Designing an antibody Fv against a Rap1a domain protein

This site asks a binder to fit a largely polar surface. Its helices present glutamine, threonine and acidic side chains, which are costly to strip of water, while the nonpolar footholds are mostly prolines and a patch of leucine, isoleucine and phenylalanine. The target is a Rap1a immunity protein domain-containing protein from Bradyrhizobium sp. STM 3843.

Target sequence: MSARTFLDNYDKYGVPMQDFYEKMLGANENGMSWANAAIEVEGGVKLYCMPDSLALAPQQNVQILRQYVTDHPEHAKRPFGLVLLSALRETFPCPAGKRP

Starting Fv: VH: EVKLHQSGAELVNPGASVKISCKAPGYIVLIAMMEWVKQRPGHGLEWIGEIRAISGIINYNEKFKDKATFTADTSSNTAYMQLSSLTSDDSAVYYCAKRPLDYWGQGTTVTVSS VL: DIELTQSPSSMYASLGERVTITCKASQDVNNKFNWFQQKPGKSPKTLIYHTSYLNDGVPSRFSGSGSGQDYSLIISSLEFEDMGIYYCLQYNELPYTFGGGTKLELK

In silico complex, binder last:
Amino acid sequence: MSARTFLDNYDKYGVPMQDFYEKMLGANENGMSWANAAIEVEGGVKLYCMPDSLALAPQQNVQILRQYVTDHPEHAKRPFGLVLLSALRETFPCPAGKRP
Amino acid sequence: EVKLHQSGAELVNPGASVKISCKAPGYIVLIAMMEWVKQRPGHGLEWIGEIRAISGIINYNEKFKDKATFTADTSSNTAYMQLSSLTSDDSAVYYCAKRPLDYWGQGTTVTVSS
Amino acid sequence: DIELTQSPSSMYASLGERVTITCKASQDVNNKFNWFQQKPGKSPKTLIYHTSYLNDGVPSRFSGSGSGQDYSLIISSLEFEDMGIYYCLQYNELPYTFGGGTKLELK
């Protein structure tokens, strides 16, 4: 499922389907957050750098995805999980000299 | 569809400060890169800078870094730009927009009297 | 700073005419390029973002194209409500910069 299809379906369907899509995106974000933490514990460079006290609500994950697709419409057909990772990296960049 | 609503017109004395608000629905002020733009009568448009509140990123146009200060109140979904030490050159219409400048606020006219 | 040279600065055109407005950037802006319209006393309304993507609610007679340094806005058949000033914008590099505008008037 592409990021475009994810967002189109999220906007098209009512609240029961929106809850499912939010949970799917939230599970992806949670898995990424644990992978990011494991990288840091092992001495690696984190993929993205969220503020320490921040926990994203499900609707905030959707907005992060939407903002990235609006900023980069040429990436909209990529898998939504890949696009979410890219969106998190752009939204929460790590300090200078640590990103490609 | 995104609606950005700005605070009303300001008539102020030289040397004063003003604070312009920009309200957006949902999580836009928190998550989007919020852009600020100046338009003077008969002049072009100038980008003032941007803020992404959730990450604390702020970028100022070097021309405006000593003039403008950006803040946000995410609990009220409102972004702010404060303009300080006002002169007649600061008389303009000021816009907020969200990146990639696809939606704009209605504008706030600031008039600095003599 | 990236300079945007917008052409023409003003023009007259007839209803139904095809109108082309161009903008040249001083360097490659990687398609991070917008077109917007401003009517007297109104805020800007973005027509095209990211070179060729039509914004919500914008009539299909508007289109955008370009790459690298050269970008165009096209109105396929001019309508009365299309009068106003048209601007280009690059958002590839800070500071973001605007073209000087094109005033479009009916004959």

Every structure and effect here comes from comparing computed models, and none is measured. Numbering runs sequentially along each chain. Binder residues are marked VH or VL, and unmarked residues belong to the target. Each candidate is built on the template, meaning the best design so far.

Candidate 1 is VL H50F/Y53I, in CDR-L2. The histidine lies against target P73 and E74 and hydrogen-bonds to E74, while the tyrosine rests on P73. The pair likely favors complex formation, and it becomes the template. The new side chains keep the same partners without the hydrogen bond. Nonpolar groups may suit the proline ring better, though neither change can be credited alone.

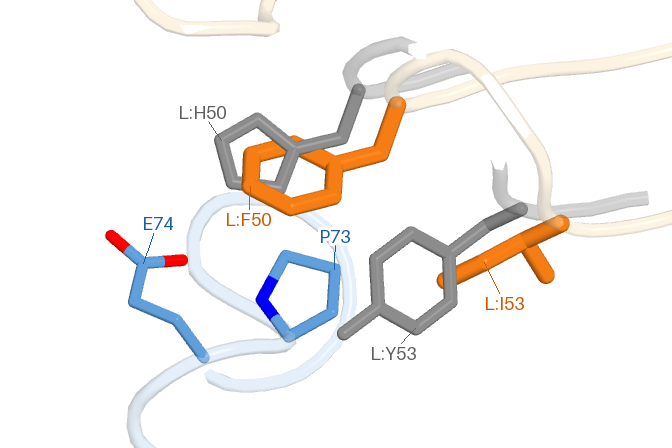
VL H50F/Y53I beside target P73 and E74, with old side chains gray, new ones orange and target residues blue. Throughout, dashed lines are the polar contacts of just the one model drawn; the description keeps to bonds found in a majority of the models.

Candidate 2 combines VH Y27F/R52V with VL I53F. The tyrosine lies along target Q59, Q60 and Q63, the arginine meets T91, and the isoleucine covers P73. I'd call this a heavy loser for predicted binding. The Fv has no reliable placement, so its new contacts are unknown. Removing polar groups beside glutamine and threonine may contribute.

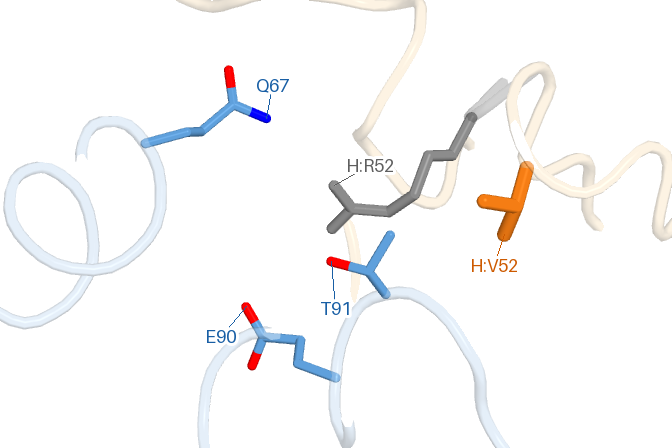
VH R52V with target Q67, E90 and T91.

Candidate 3 is VH Y27H with VL Y49L/I53L. VH Y27 contacts the same three glutamines, framework residue VL Y49 grazes target T70 and P73, and VL I53 sits on P73. The variant is predicted to leave the binder far less able to bind. No dependable complex emerges. Shrinking both tyrosines might remove support from separate parts of the interface.

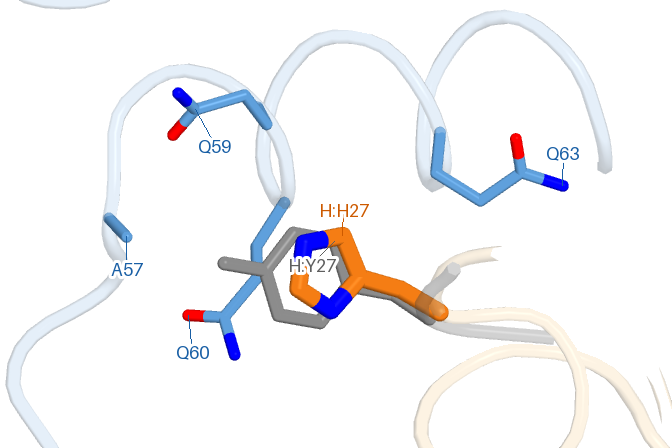
VH Y27H with target A57, Q59, Q60 and Q63.

Candidate 4 pairs VH I57Y with VL F50M. The isoleucine touches target P93, and the phenylalanine covers P73 and E74. With these in place, the binder is predicted to fall far short of the template. Its position is uncertain, but both changes reshape a contact with a rigid proline, which may leave little room for adjustment.

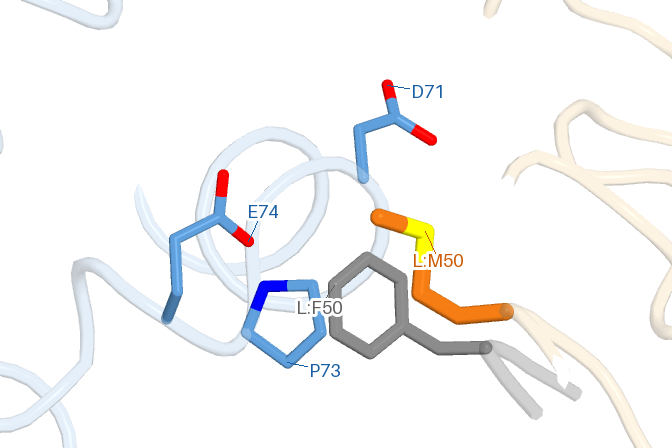
VL F50M with target D71, P73 and E74.

Candidate 5 is VH S55Y with VL F50Y. The serine hydrogen-bonds to the backbone of target T91 and touches F92, while the phenylalanine lies over P73 and E74. The pair likely disfavors complex formation strongly, and yields no trustworthy geometry. A tyrosine probably cannot put its hydroxyl where the serine does, although the hydroxyl added in VL could also matter.

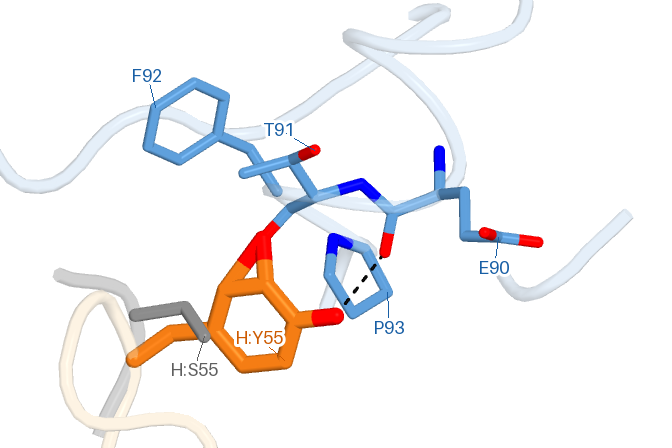
VH S55Y with target E90, T91, F92 and P93.

Candidate 6 joins VH I31M/S55A to VL F50V. The isoleucine nestles among target Q60, Q63 and I64, the serine bonds to the T91 backbone, and the phenylalanine meets P73 and E74. I'd expect this to be a loser for binding by a wide margin. The contacts are unresolved. Alanine cannot make the serine's bond, valine has less reach than phenylalanine, and methionine adds flexibility, so each is a plausible cost.

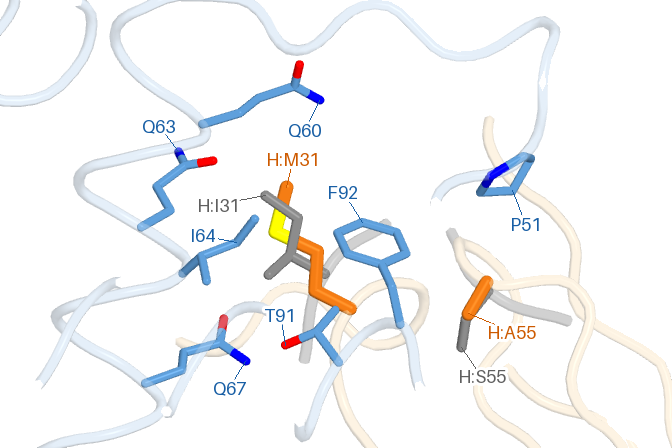
VH I31M/S55A with target Q60, Q63, I64, T91 and F92.

Candidate 7 is VH Y27N/A32L with VL F50Y. The tyrosine spans target Q59, Q60 and Q63, the alanine just reaches Q67, and the phenylalanine covers P73 and E74. This variant is expected to be much less able to bind, and no clear arrangement is found. VL F50Y now appears in two poor candidates, which casts suspicion on its hydroxyl without isolating it.

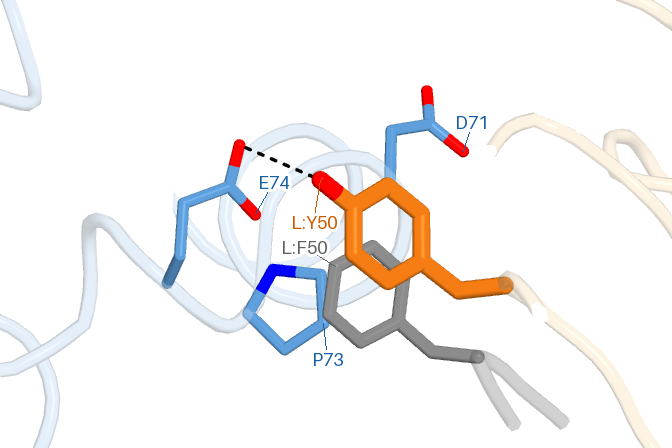
VL F50Y with target D71, P73 and E74.

Candidate 8 pairs VH R52H with VL F50L, replacing the arginine against target T91 and the ring against P73 and E74. So changed, the modelled binder greatly underperforms the template and cannot be placed with confidence. Both replacements are shorter and may fail to reach their partners.

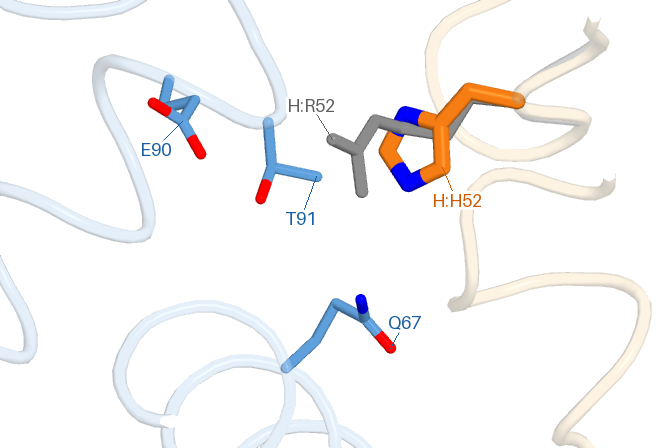
VH R52H, laid onto the earlier design's pose, with target Q67, E90 and T91.

Candidate 9 is VH A32P/M33Y/R99H. The alanine brushes target Q67, the methionine has no consistent partner, and the arginine touches D71 while its backbone hydrogen-bonds to Q67. The set likely favors complex formation, and it is carried forward as the template. The proline now sits against Q67, the histidine keeps the backbone bond but gives up D71, and VH K98 gains a hydrogen bond to Q67. The tyrosine makes no lasting target contact. The changes may together settle the loops around Q67, whose amide can both donate and accept hydrogen bonds.

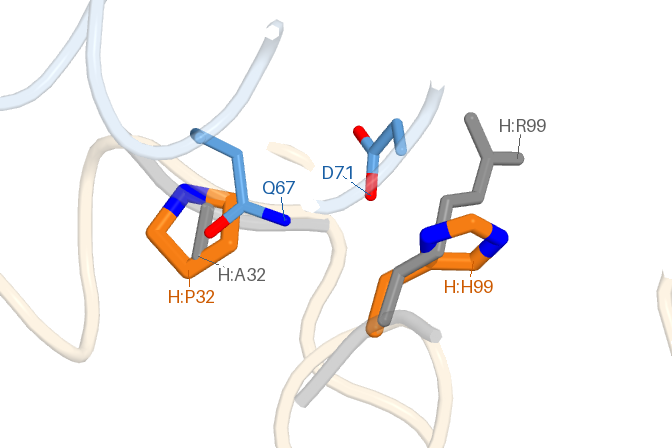
VH A32P/R99H with target Q67 and D71.

Candidate 10 is VH L30F, in CDR-H1. The leucine touches target Q60 in the starting design but has no regular contact in the template. I'd call it a winner for predicted binding, and it joins the template. The ring only skims target L54 and Q60. Elsewhere, VH R52 gains a hydrogen bond to T91, VH S55 loses its bond to the T91 backbone, and VH Y27 leaves Q59 and Q60. The ring's light contacts hardly explain the gain, which may come from a small reseating of the Fv.

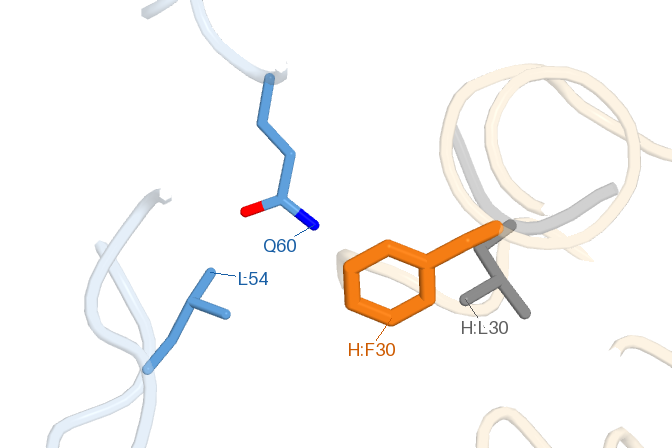
VH L30F with target L54 and Q60.

Candidate 11 is VH F30L/S55L. The phenylalanine skims target L54 and Q60, and the serine now simply rests against F92. The variant is predicted to be far less able to bind, with no settled complex. It undoes a favorable change, and leucine may also be too bulky beside F92.

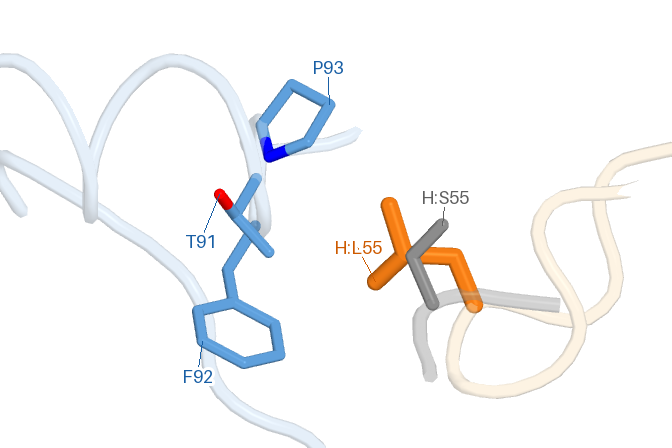
VH S55L with target T91, F92 and P93.

Candidate 12 combines VH F30Y/I54P with VL I53M. VH F30 lightly touches target L54 and Q60, VH I54 fits against target L54, I64 and F92, and VL I53 covers P73. With these in place, the binder is computed to trail the template badly. Its contacts cannot be assigned. I suspect the proline, which removes a branched side chain from the hydrophobic patch and constrains CDR-H2, but it is not tested alone.

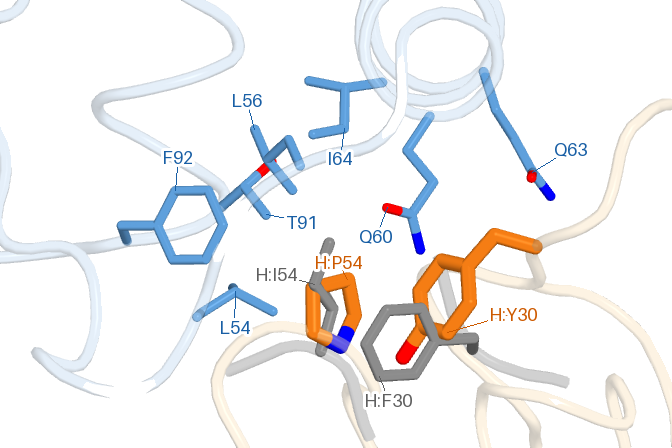
VH F30Y/I54P with target L54, Q60, I64 and F92.

Candidate 13 is VL N55Q, at a CDR-L2 position with no persistent target contact. It likely leaves complex formation about the same, and the template keeps its asparagine. Glutamine finds no steady partner either, so lengthening the amide presumably changes little at the interface.

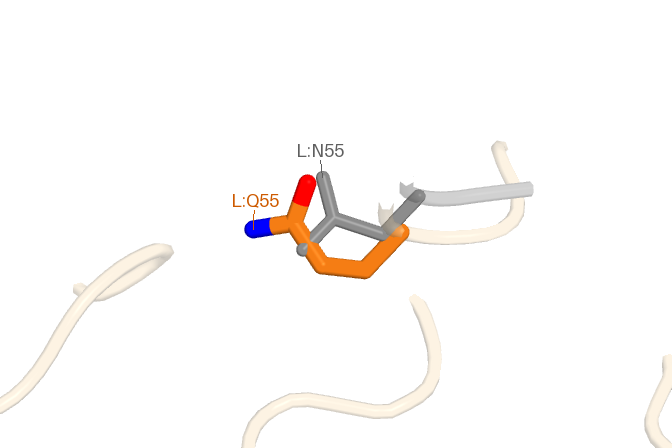
VL N55Q, with no target residue close enough to be drawn.

Candidate 14 is VH P32Y/S55V/D102Q. The proline meets target Q67, the serine meets F92, and the aspartate grazes T70. I'd call this a major loser for modelled binding. No reliable structure results. Tyrosine could crowd Q67, though the branched valine or the lost charge could be as important.

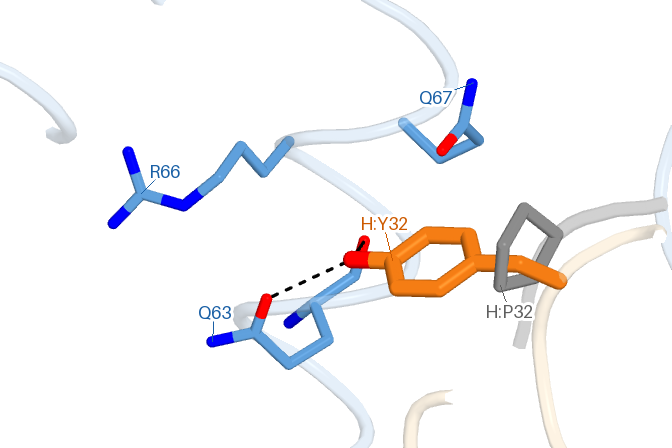
VH P32Y with target Q63, R66 and Q67.

Candidate 15 is VH H99L/P100H, in CDR-H3. The histidine's backbone bonds to target Q67, and the proline leans on T70. The variant is expected to leave the binder much less able to bind, and its placement is unresolved. Leucine could in principle keep a backbone bond, so an altered loop shape is a plausible cause.

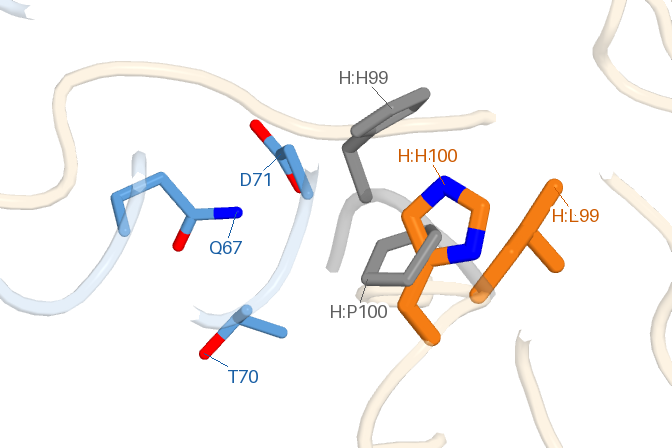
VH H99L/P100H, laid onto the earlier design's pose, with target Q67, T70 and D71.

Candidate 16 is VH D102L, replacing an aspartate in marginal contact with target T70. With this change alone, the binder is predicted to underperform the template severely, and no convincing complex forms. So faint a contact does not explain the loss. The carboxylate may instead help hold CDR-H3 in shape, which would also fit the result with glutamine there.

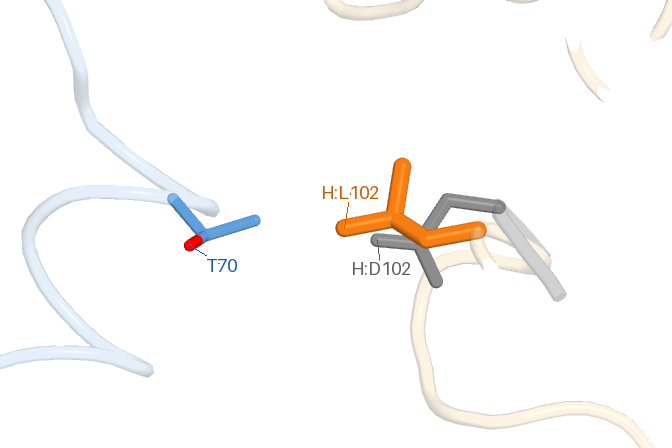
VH D102L with target T70.

Candidate 17 is VH Y27W/S55E. The tyrosine lies against target Q63, and the serine against F92. The pair likely disfavors complex formation sharply and leaves the binding geometry undetermined. Tryptophan may fit poorly along the helix, or glutamate may bring an unwelcome charge next to F92.

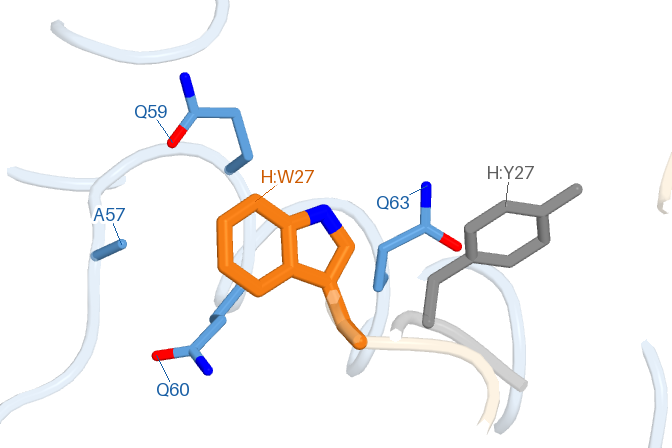
VH Y27W with target A57, Q59, Q60 and Q63.

The best design overall is candidate 10, which carries VH L30F/A32P/M33Y/R99H and VL H50F/Y53I. Its predicted binding is far better than that of the starting Fv, although confidence in the modelled interface is only moderate.

Final Fv: VH: EVKLHQSGAELVNPGASVKISCKAPGYIVFIPYMEWVKQRPGHGLEWIGEIRAISGIINYNEKFKDKATFTADTSSNTAYMQLSSLTSDDSAVYYCAKHPLDYWGQGTTVTVSS VL: DIELTQSPSSMYASLGERVTITCKASQDVNNKFNWFQQKPGKSPKTLIYFTSILNDGVPSRFSGSGSGQDYSLIISSLEFEDMGIYYCLQYNELPYTFGGGTKLELK

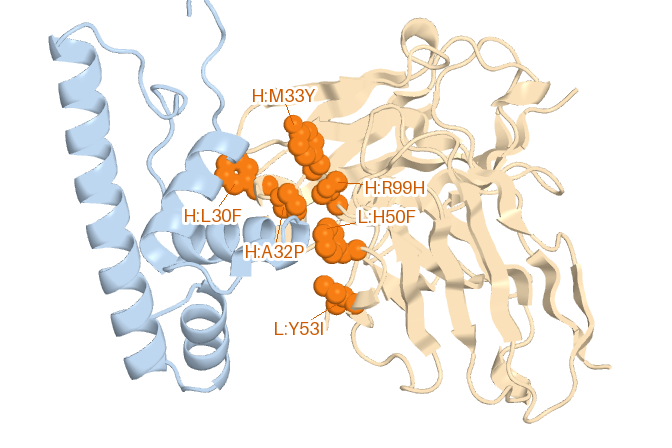
The whole final complex, with the target pale blue, the binder pale orange and side chains that differ from the start as orange spheres.

The predictions favor a binder that covers the nonpolar footholds and offers hydrogen bonds between them. Branched hydrophobic side chains serve at VH I54, against target L54, I64 and F92, and at VH I57, against P93. VH I31 lies along Q60, Q63 and I64, while aromatic VL F50 and aliphatic VL I53 share P73. Target Q67 is the polar center, bonded by VH K98 and the backbone of VH H99 and flanked by the compact VH P32. VH P100 meets T70, and the long, polar VH R52 bonds to T91. Phenylalanine at VH 30 is the only gain traced to a single change.

The clearest thing to avoid is leucine in place of VH D102, the only loss traced to a single change. The predictions also favor keeping VH S55 small and polar, VH Y27 a tyrosine, VH 32 free of bulky side chains, and the pair on P73 intact. Those preferences rest on combined changes, so they are less certain, but even conservative swaps at contact positions should not be assumed safe.